Researcher: The target is a DUF6504 domain-containing protein from Chloroflexota: MIEEMVEVACYAGGRYPERPQRVTWRGEEHEVESVESEWQEPRRRCFLVRLKGERFLQLYYYERPDRWTAVEVGGE

The starting nanobody, numbered sequentially along its chain, is: EVQLVESGGGQVETGGSLRLSCQASGSYQSIYLVAWFRQRPGKEREFVATINIRDGRTTYGSSVKGRFTISRDNAKSTVYLQMNSLKPEDTAVYYCYAATEEELSWGQGTQVTVSS

Predicted complex (target, then binder):
Amino acid sequence: MIEEMVEVACYAGGRYPERPQRVTWRGEEHEVESVESEWQEPRRRCFLVRLKGERFLQLYYYERPDRWTAVEVGGE
Amino acid sequence: EVQLVESGGGQVETGGSLRLSCQASGSYQSIYLVAWFRQRPGKEREFVATINIRDGRTTYGSSVKGRFTISRDNAKSTVYLQMNSLKPEDTAVYYCYAATEEELSWGQGTQVTVSS
Repeated sequence: MIEEMVEVACYAGGRYPERPQRVTWRGEEHEVESVESEWQEPRRRCFLVRLKGERFLQLYYYERPDRWTAVEVGGE
Repeated sequence: EVQLVESGGGQVETGGSLRLSCQASGSYQSIYLVAWFRQRPGKEREFVATINIRDGRTTYGSSVKGRFTISRDNAKSTVYLQMNSLKPEDTAVYYCYAATEEELSWGQGTQVTVSS
């Protein structure tokens, strides 16, 4: 599993990012059409998101340091 | 590590039903999410359904909502996809997908063919 650094725009009305809205991935901006699932792991918050065009990313948010990563679903 | 094996695919007539199974070997307890995706001939991989293993919450793709049901049997380390009211458009290779803290895993896929 190879995680790529990404930028994620979301509503951050508290200390945690909520509802990812846009992802900058591989130098391009992608709108998040839906969040298909979200869950909490011990060291990261996780999202399965669908981008326009039936593409999917696993998004991971880490607090220390504050960052987002992604793994392409189906890109292996 | 987690390995996934799909089964239950086959040929069925329009209007029929099939149940797919995704059996996990290895650390099933480490899985947070299981999802089904499918790939129709000449098309990109499409989301079908997901289940959160820990709380049982499910989500469905719009093309299958109301016809397909994802469920889990944690005692058997297995996730099921019950497919009812099948249509020719459901013909695809169906893939099971699992997310753990350490890895993302895919099964090899199982063919579903729905005849007219």

Modeller: All structures and binding effects here are computed, not measured.

Researcher: What does A99L in CDR3 do?

Modeller: It is predicted to weaken binding greatly. The binder's A99 rests against the target's W39, and with leucine there is no reliable pose. The larger side chain probably lacks room.

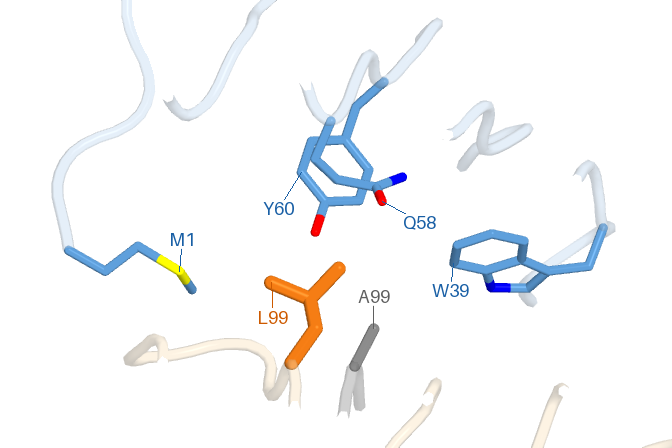
A99L near target M1, W39, Q58 and Y60, with the old side chain gray, the new one orange and the target's residues blue. Dashes in these pictures mark polar contacts in a single prediction; the text goes by what most predictions agree on, which may be fewer bonds.

Researcher: And Q29D/T50A/E102D, across the three CDRs?

Modeller: That comes out far ahead in the prediction and becomes the working design. Position 29 makes no lasting contact either way, and 102 only grazes target M1. T50 lay against target S37, which alanine hardly reaches. Framework residues F37 and F47 gain contact with target L48, while the binder's Y97 loses its packing on target Q58. A smaller residue at 50 may let the framework settle closer, but no single change can be credited.

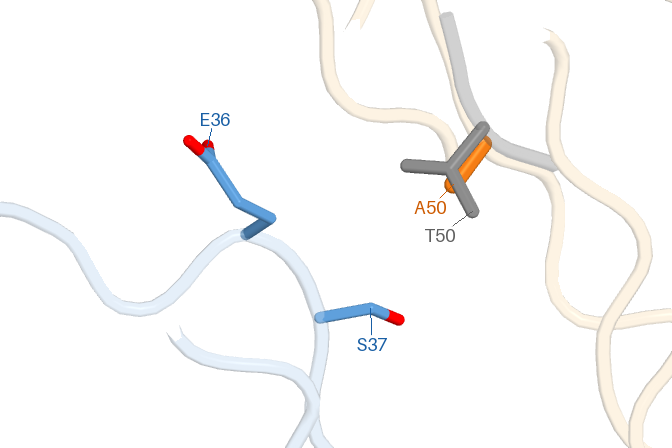
T50A beside target E36 and S37.

Researcher: What about Y97L/E101V/L104P, all in CDR3?

Modeller: Binding is predicted to diminish sharply, with no dependable pose. On the target, Y97 hydrogen-bonded to Q58, E101's backbone bonded to R44, and L104 covered M1 and V71. Leucine cannot replace the tyrosine's bond and proline may distort the loop, though the effects cannot be separated.

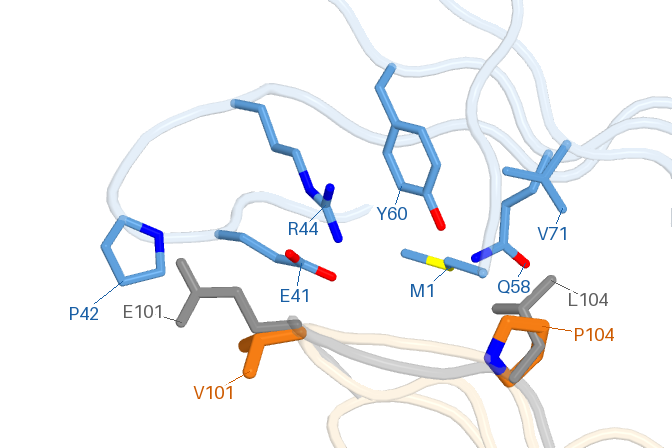
L104P and E101V, laid onto the earlier design's pose, near target M1, E41, R44 and V71.

Researcher: Suppose the changes are polar: Y97S/E101N/D102N?

Modeller: This candidate falls far behind in the prediction and has no trustworthy pose. It removes a negative charge near target E41, but serine is probably too short to reach target Q58 and V73 as Y97 did. Both candidates without that tyrosine fare badly, although both also alter E101.

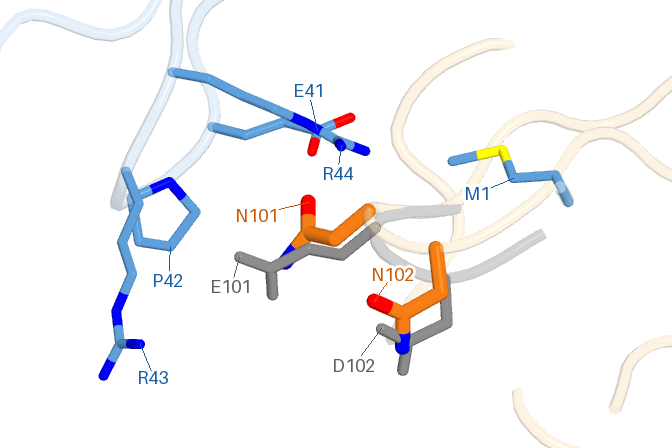
E101N and D102N, laid onto the earlier design's pose, near target M1, E41, R43 and R44.

Researcher: How does L104Y fare alone?

Modeller: It is predicted to weaken binding substantially. Tyrosine still meets target M1 and V71, but the binder's F37 loses target L48. The ring may fit this nonpolar patch only by shifting the binder.

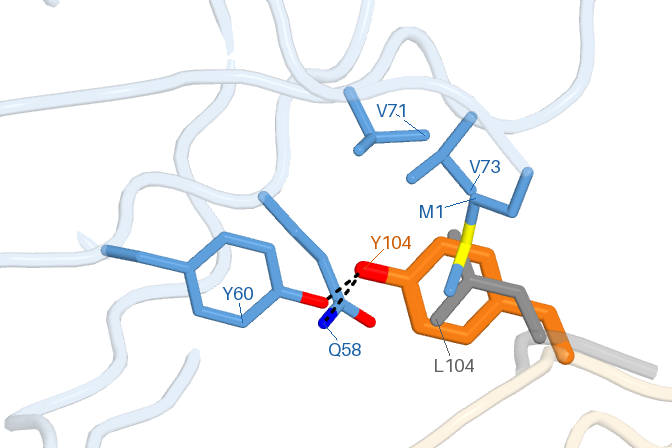
L104Y near target M1, Q58, Y60, V71 and V73.

Researcher: And going smaller, with L104A?

Modeller: That also comes out far behind in the prediction. Alanine loses target V71 and only brushes M1. The patch seems to need enough hydrocarbon to span both, in a shape that fits.

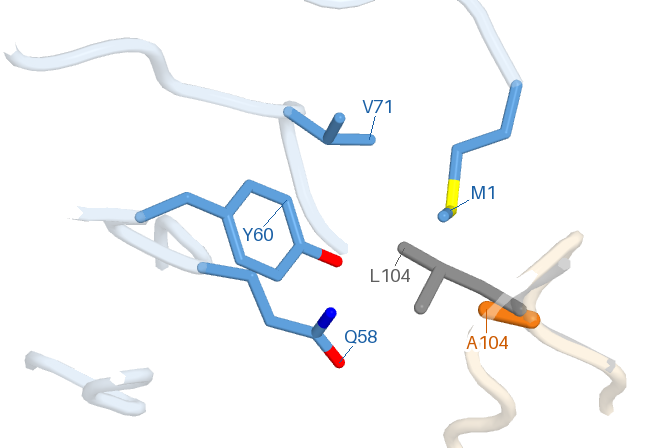
L104A near target M1, Q58, Y60 and V71.

Researcher: What of Y28F in CDR1 with two CDR3 changes, as Y28F/E103D/L104I?

Modeller: The candidate is predicted to diminish binding. Position 28 has no stable contact before or after, and 103 stays at the fringe of target M1. Isoleucine keeps target V71 but lets go of M1. Its branching nearer the backbone could explain the result, though the other changes may contribute.

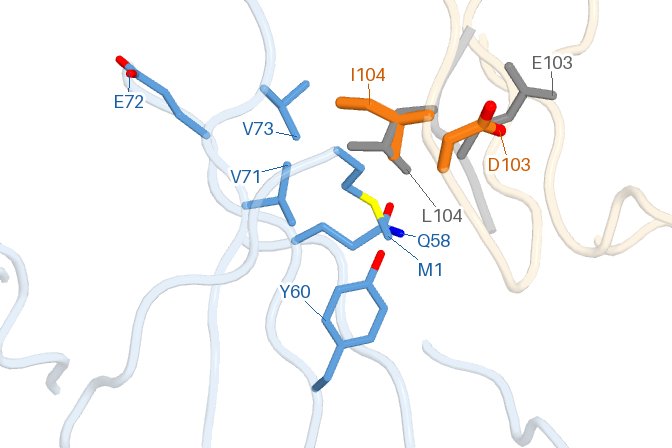
L104I and E103D near target M1, Q58, V71 and V73.

Researcher: What does L33F do in CDR1?

Modeller: It comes out behind in the prediction. Phenylalanine keeps leucine's contacts with target S37 and W39 and adds L48, so the contacts don't explain the loss. The rigid ring may be a less comfortable fit.

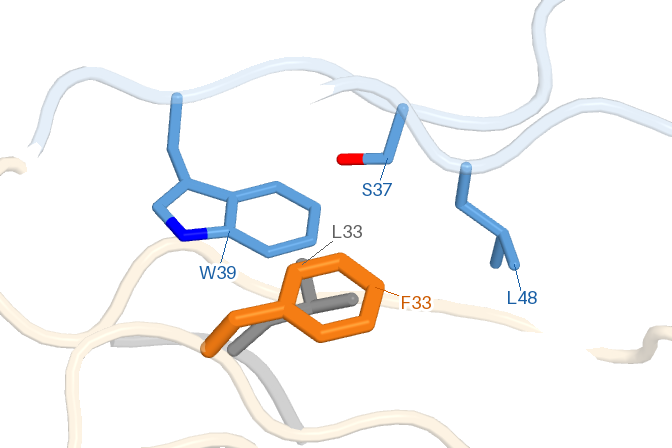
L33F beside target S37, W39 and L48.

Researcher: And L33S/A50I/T59P, spanning CDR1 and CDR2?

Modeller: Binding is predicted to weaken severely, and no convincing pose emerges. Serine gives up the nonpolar surface L33 laid against target W39, isoleucine adds bulk near target S37, and proline cannot donate a hydrogen bond to replace T59's link to the backbone of target E36. Any of these could matter.

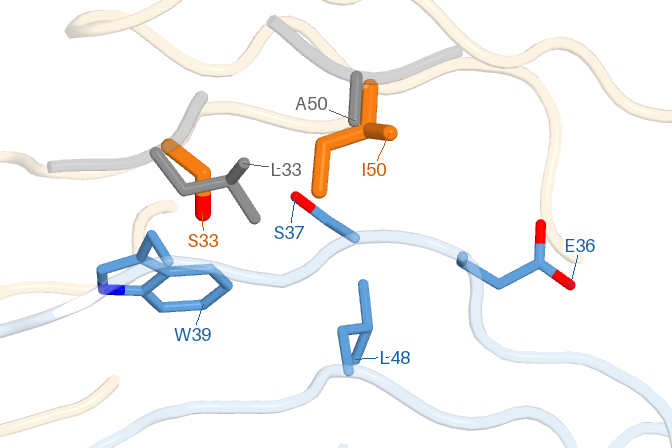
L33S and A50I near target E36, S37, W39 and L48.

Researcher: How about Y32W in CDR1?

Modeller: It comes out about level in the prediction, so Y32 stays. Both rings lie against target W39, E41 and P42, and the larger one finds no new partner.

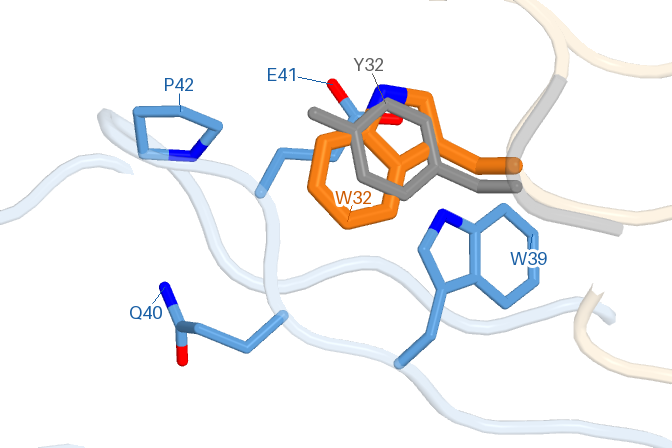
Y32W beside target W39, Q40, E41 and P42.

Researcher: Back in CDR3, what about A99S?

Modeller: It is predicted to strengthen binding and joins the working design. Alanine's packing against target W39 gives way to a hydrogen bond with target Q58. Serine adds a hydroxyl with little bulk, which probably suits a site too tight for leucine.

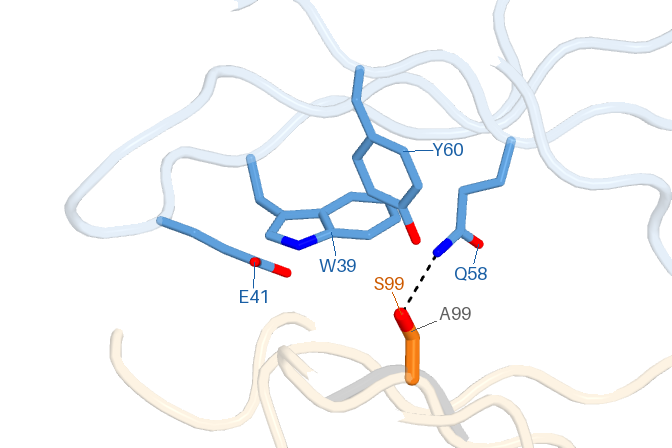
A99S near target W39, E41, Q58 and Y60.

Researcher: And L33Y?

Modeller: The prediction puts it far behind. Like phenylalanine, tyrosine adds target L48 to S37 and W39. However, the binder's Y32 loses target W39, and its E101 moves away from target E41. The ring seems to displace neighbours, outweighing any relief from separating two negative charges.

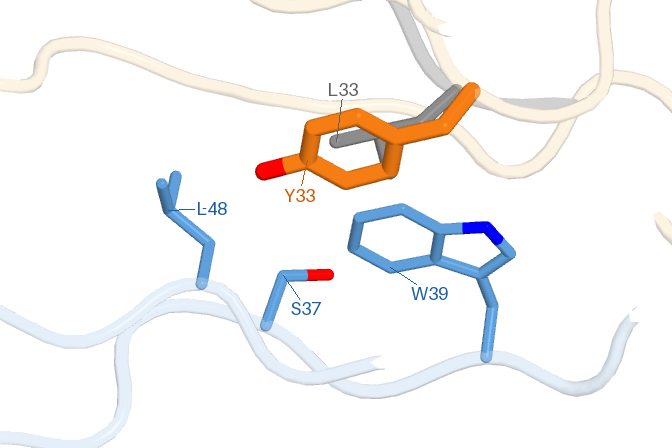
L33Y beside target S37, W39 and L48.

Researcher: What does A50I do by itself?

Modeller: It is predicted to diminish binding greatly. Isoleucine only skims target E36, S37 and L48, while the binder's L33 loses target S37, and its F37 and F47 lose target L48. Those framework contacts first appeared when threonine became alanine, which suggests that bulk here props the surfaces apart.

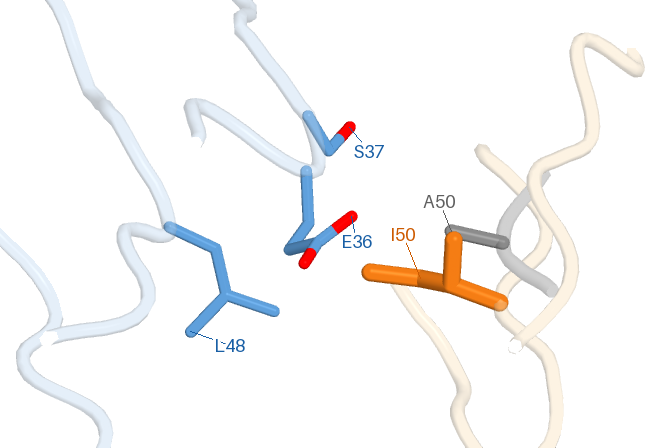
A50I near target E36, S37 and L48.

Researcher: What happens with Y32F/L33F/T59Y?

Modeller: It lands far behind in the prediction, without a credible pose. L33F was already unfavorable alone. In addition, the ring that lay against target W39, E41 and P42 loses its hydroxyl, and a bulky tyrosine replaces the threonine bonded to target E36. Their shares of the loss are unclear.

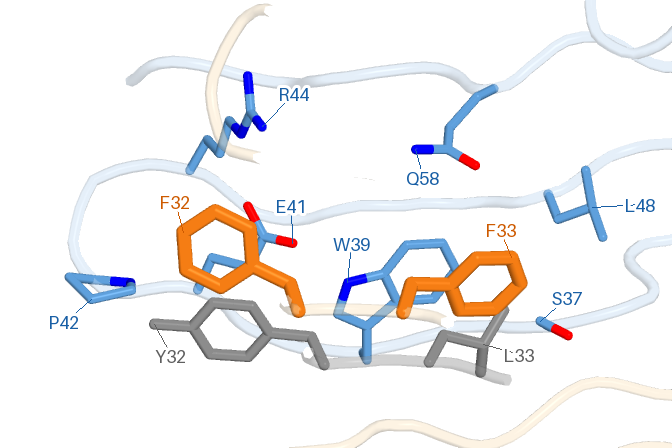
Y32F and L33F near target S37, W39, E41, P42 and L48.

Researcher: And N52Y/E101Q/E103V, in CDR2 and CDR3?

Modeller: Together they are predicted to weaken binding. N52 scarcely reached target W39, whereas tyrosine rests on it and hydrogen-bonds to the backbone of target Q40. Position 103 still just brushes target M1. Q101 keeps the backbone bond to target R44 and removes the like charge near E41, but forfeits the salt bridge that E101 makes with target R43 in the working design. That loss may outweigh the gains, though it is not isolated.

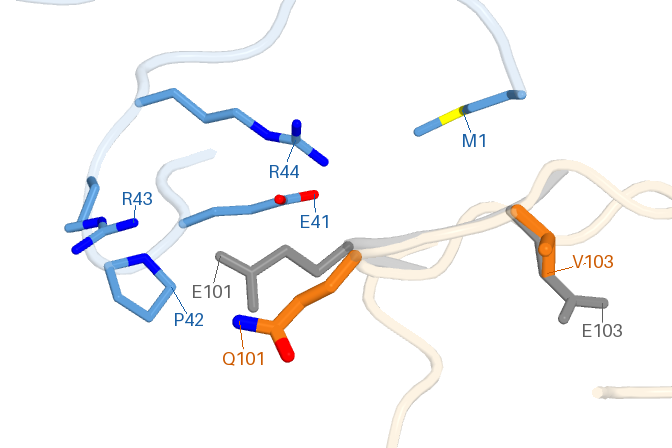
E101Q and E103V near target M1, E41, R43 and R44.

Researcher: What about T100Q in CDR3?

Modeller: Predicted binding is essentially unchanged, so T100 stays. Threonine only grazes target M1, E41 and R44, and glutamine only the latter two, so little seems to rest on this side chain.

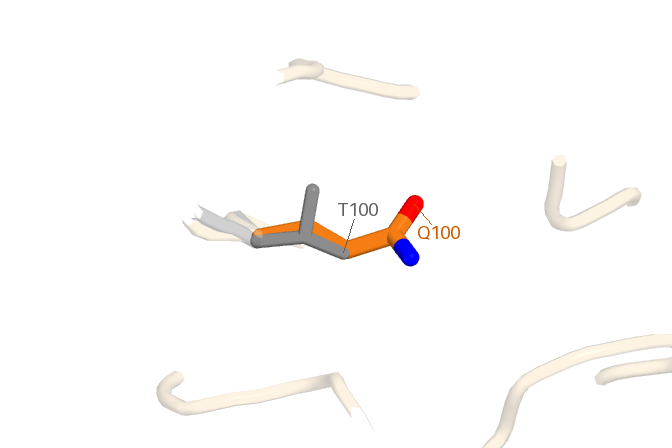
T100Q, with no target residue close enough to be drawn.

Researcher: Which design is best overall?

Modeller: The one carrying Q29D/T50A/A99S/E102D, which has a confidently modelled interface and is predicted to boost binding greatly over the start: EVQLVESGGGQVETGGSLRLSCQASGSYDSIYLVAWFRQRPGKEREFVAAINIRDGRTTYGSSVKGRFTISRDNAKSTVYLQMNSLKPEDTAVYYCYASTEDELSWGQGTQVTVSS

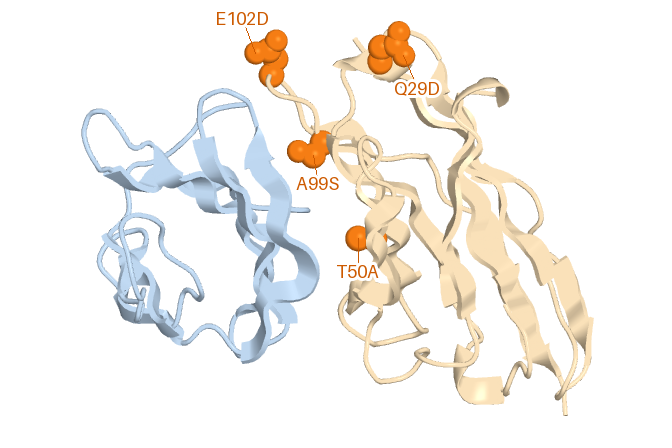
The final complex, with the target pale blue, the binder pale orange and the side chains that differ from the start as orange spheres.

Researcher: What does this target want from a binder?

Modeller: The predictions favor close packing against its strands. An aromatic at binder position 32, tyrosine or tryptophan, and leucine at 33 cover target W39. Framework F37 and F47 meet target L48 and F56, apparently helped by a small alanine at 50. L104 spans target M1 and V71, and W106 lies against target V73 and G74.

For polar contacts, they favor a small hydrogen-bonding serine at 99, which joins Y97 in bonding to target Q58. T59 bonds to the backbone of target E36, and E101 pairs with target R43 despite nearby E41, although 59, 97 and 101 are never changed alone.

They disfavor rings at 33, bulk at 50 or 99, and swapping L104 for something much larger or smaller. Added contacts alone do not make a better prediction here, especially when they cost neighbouring ones.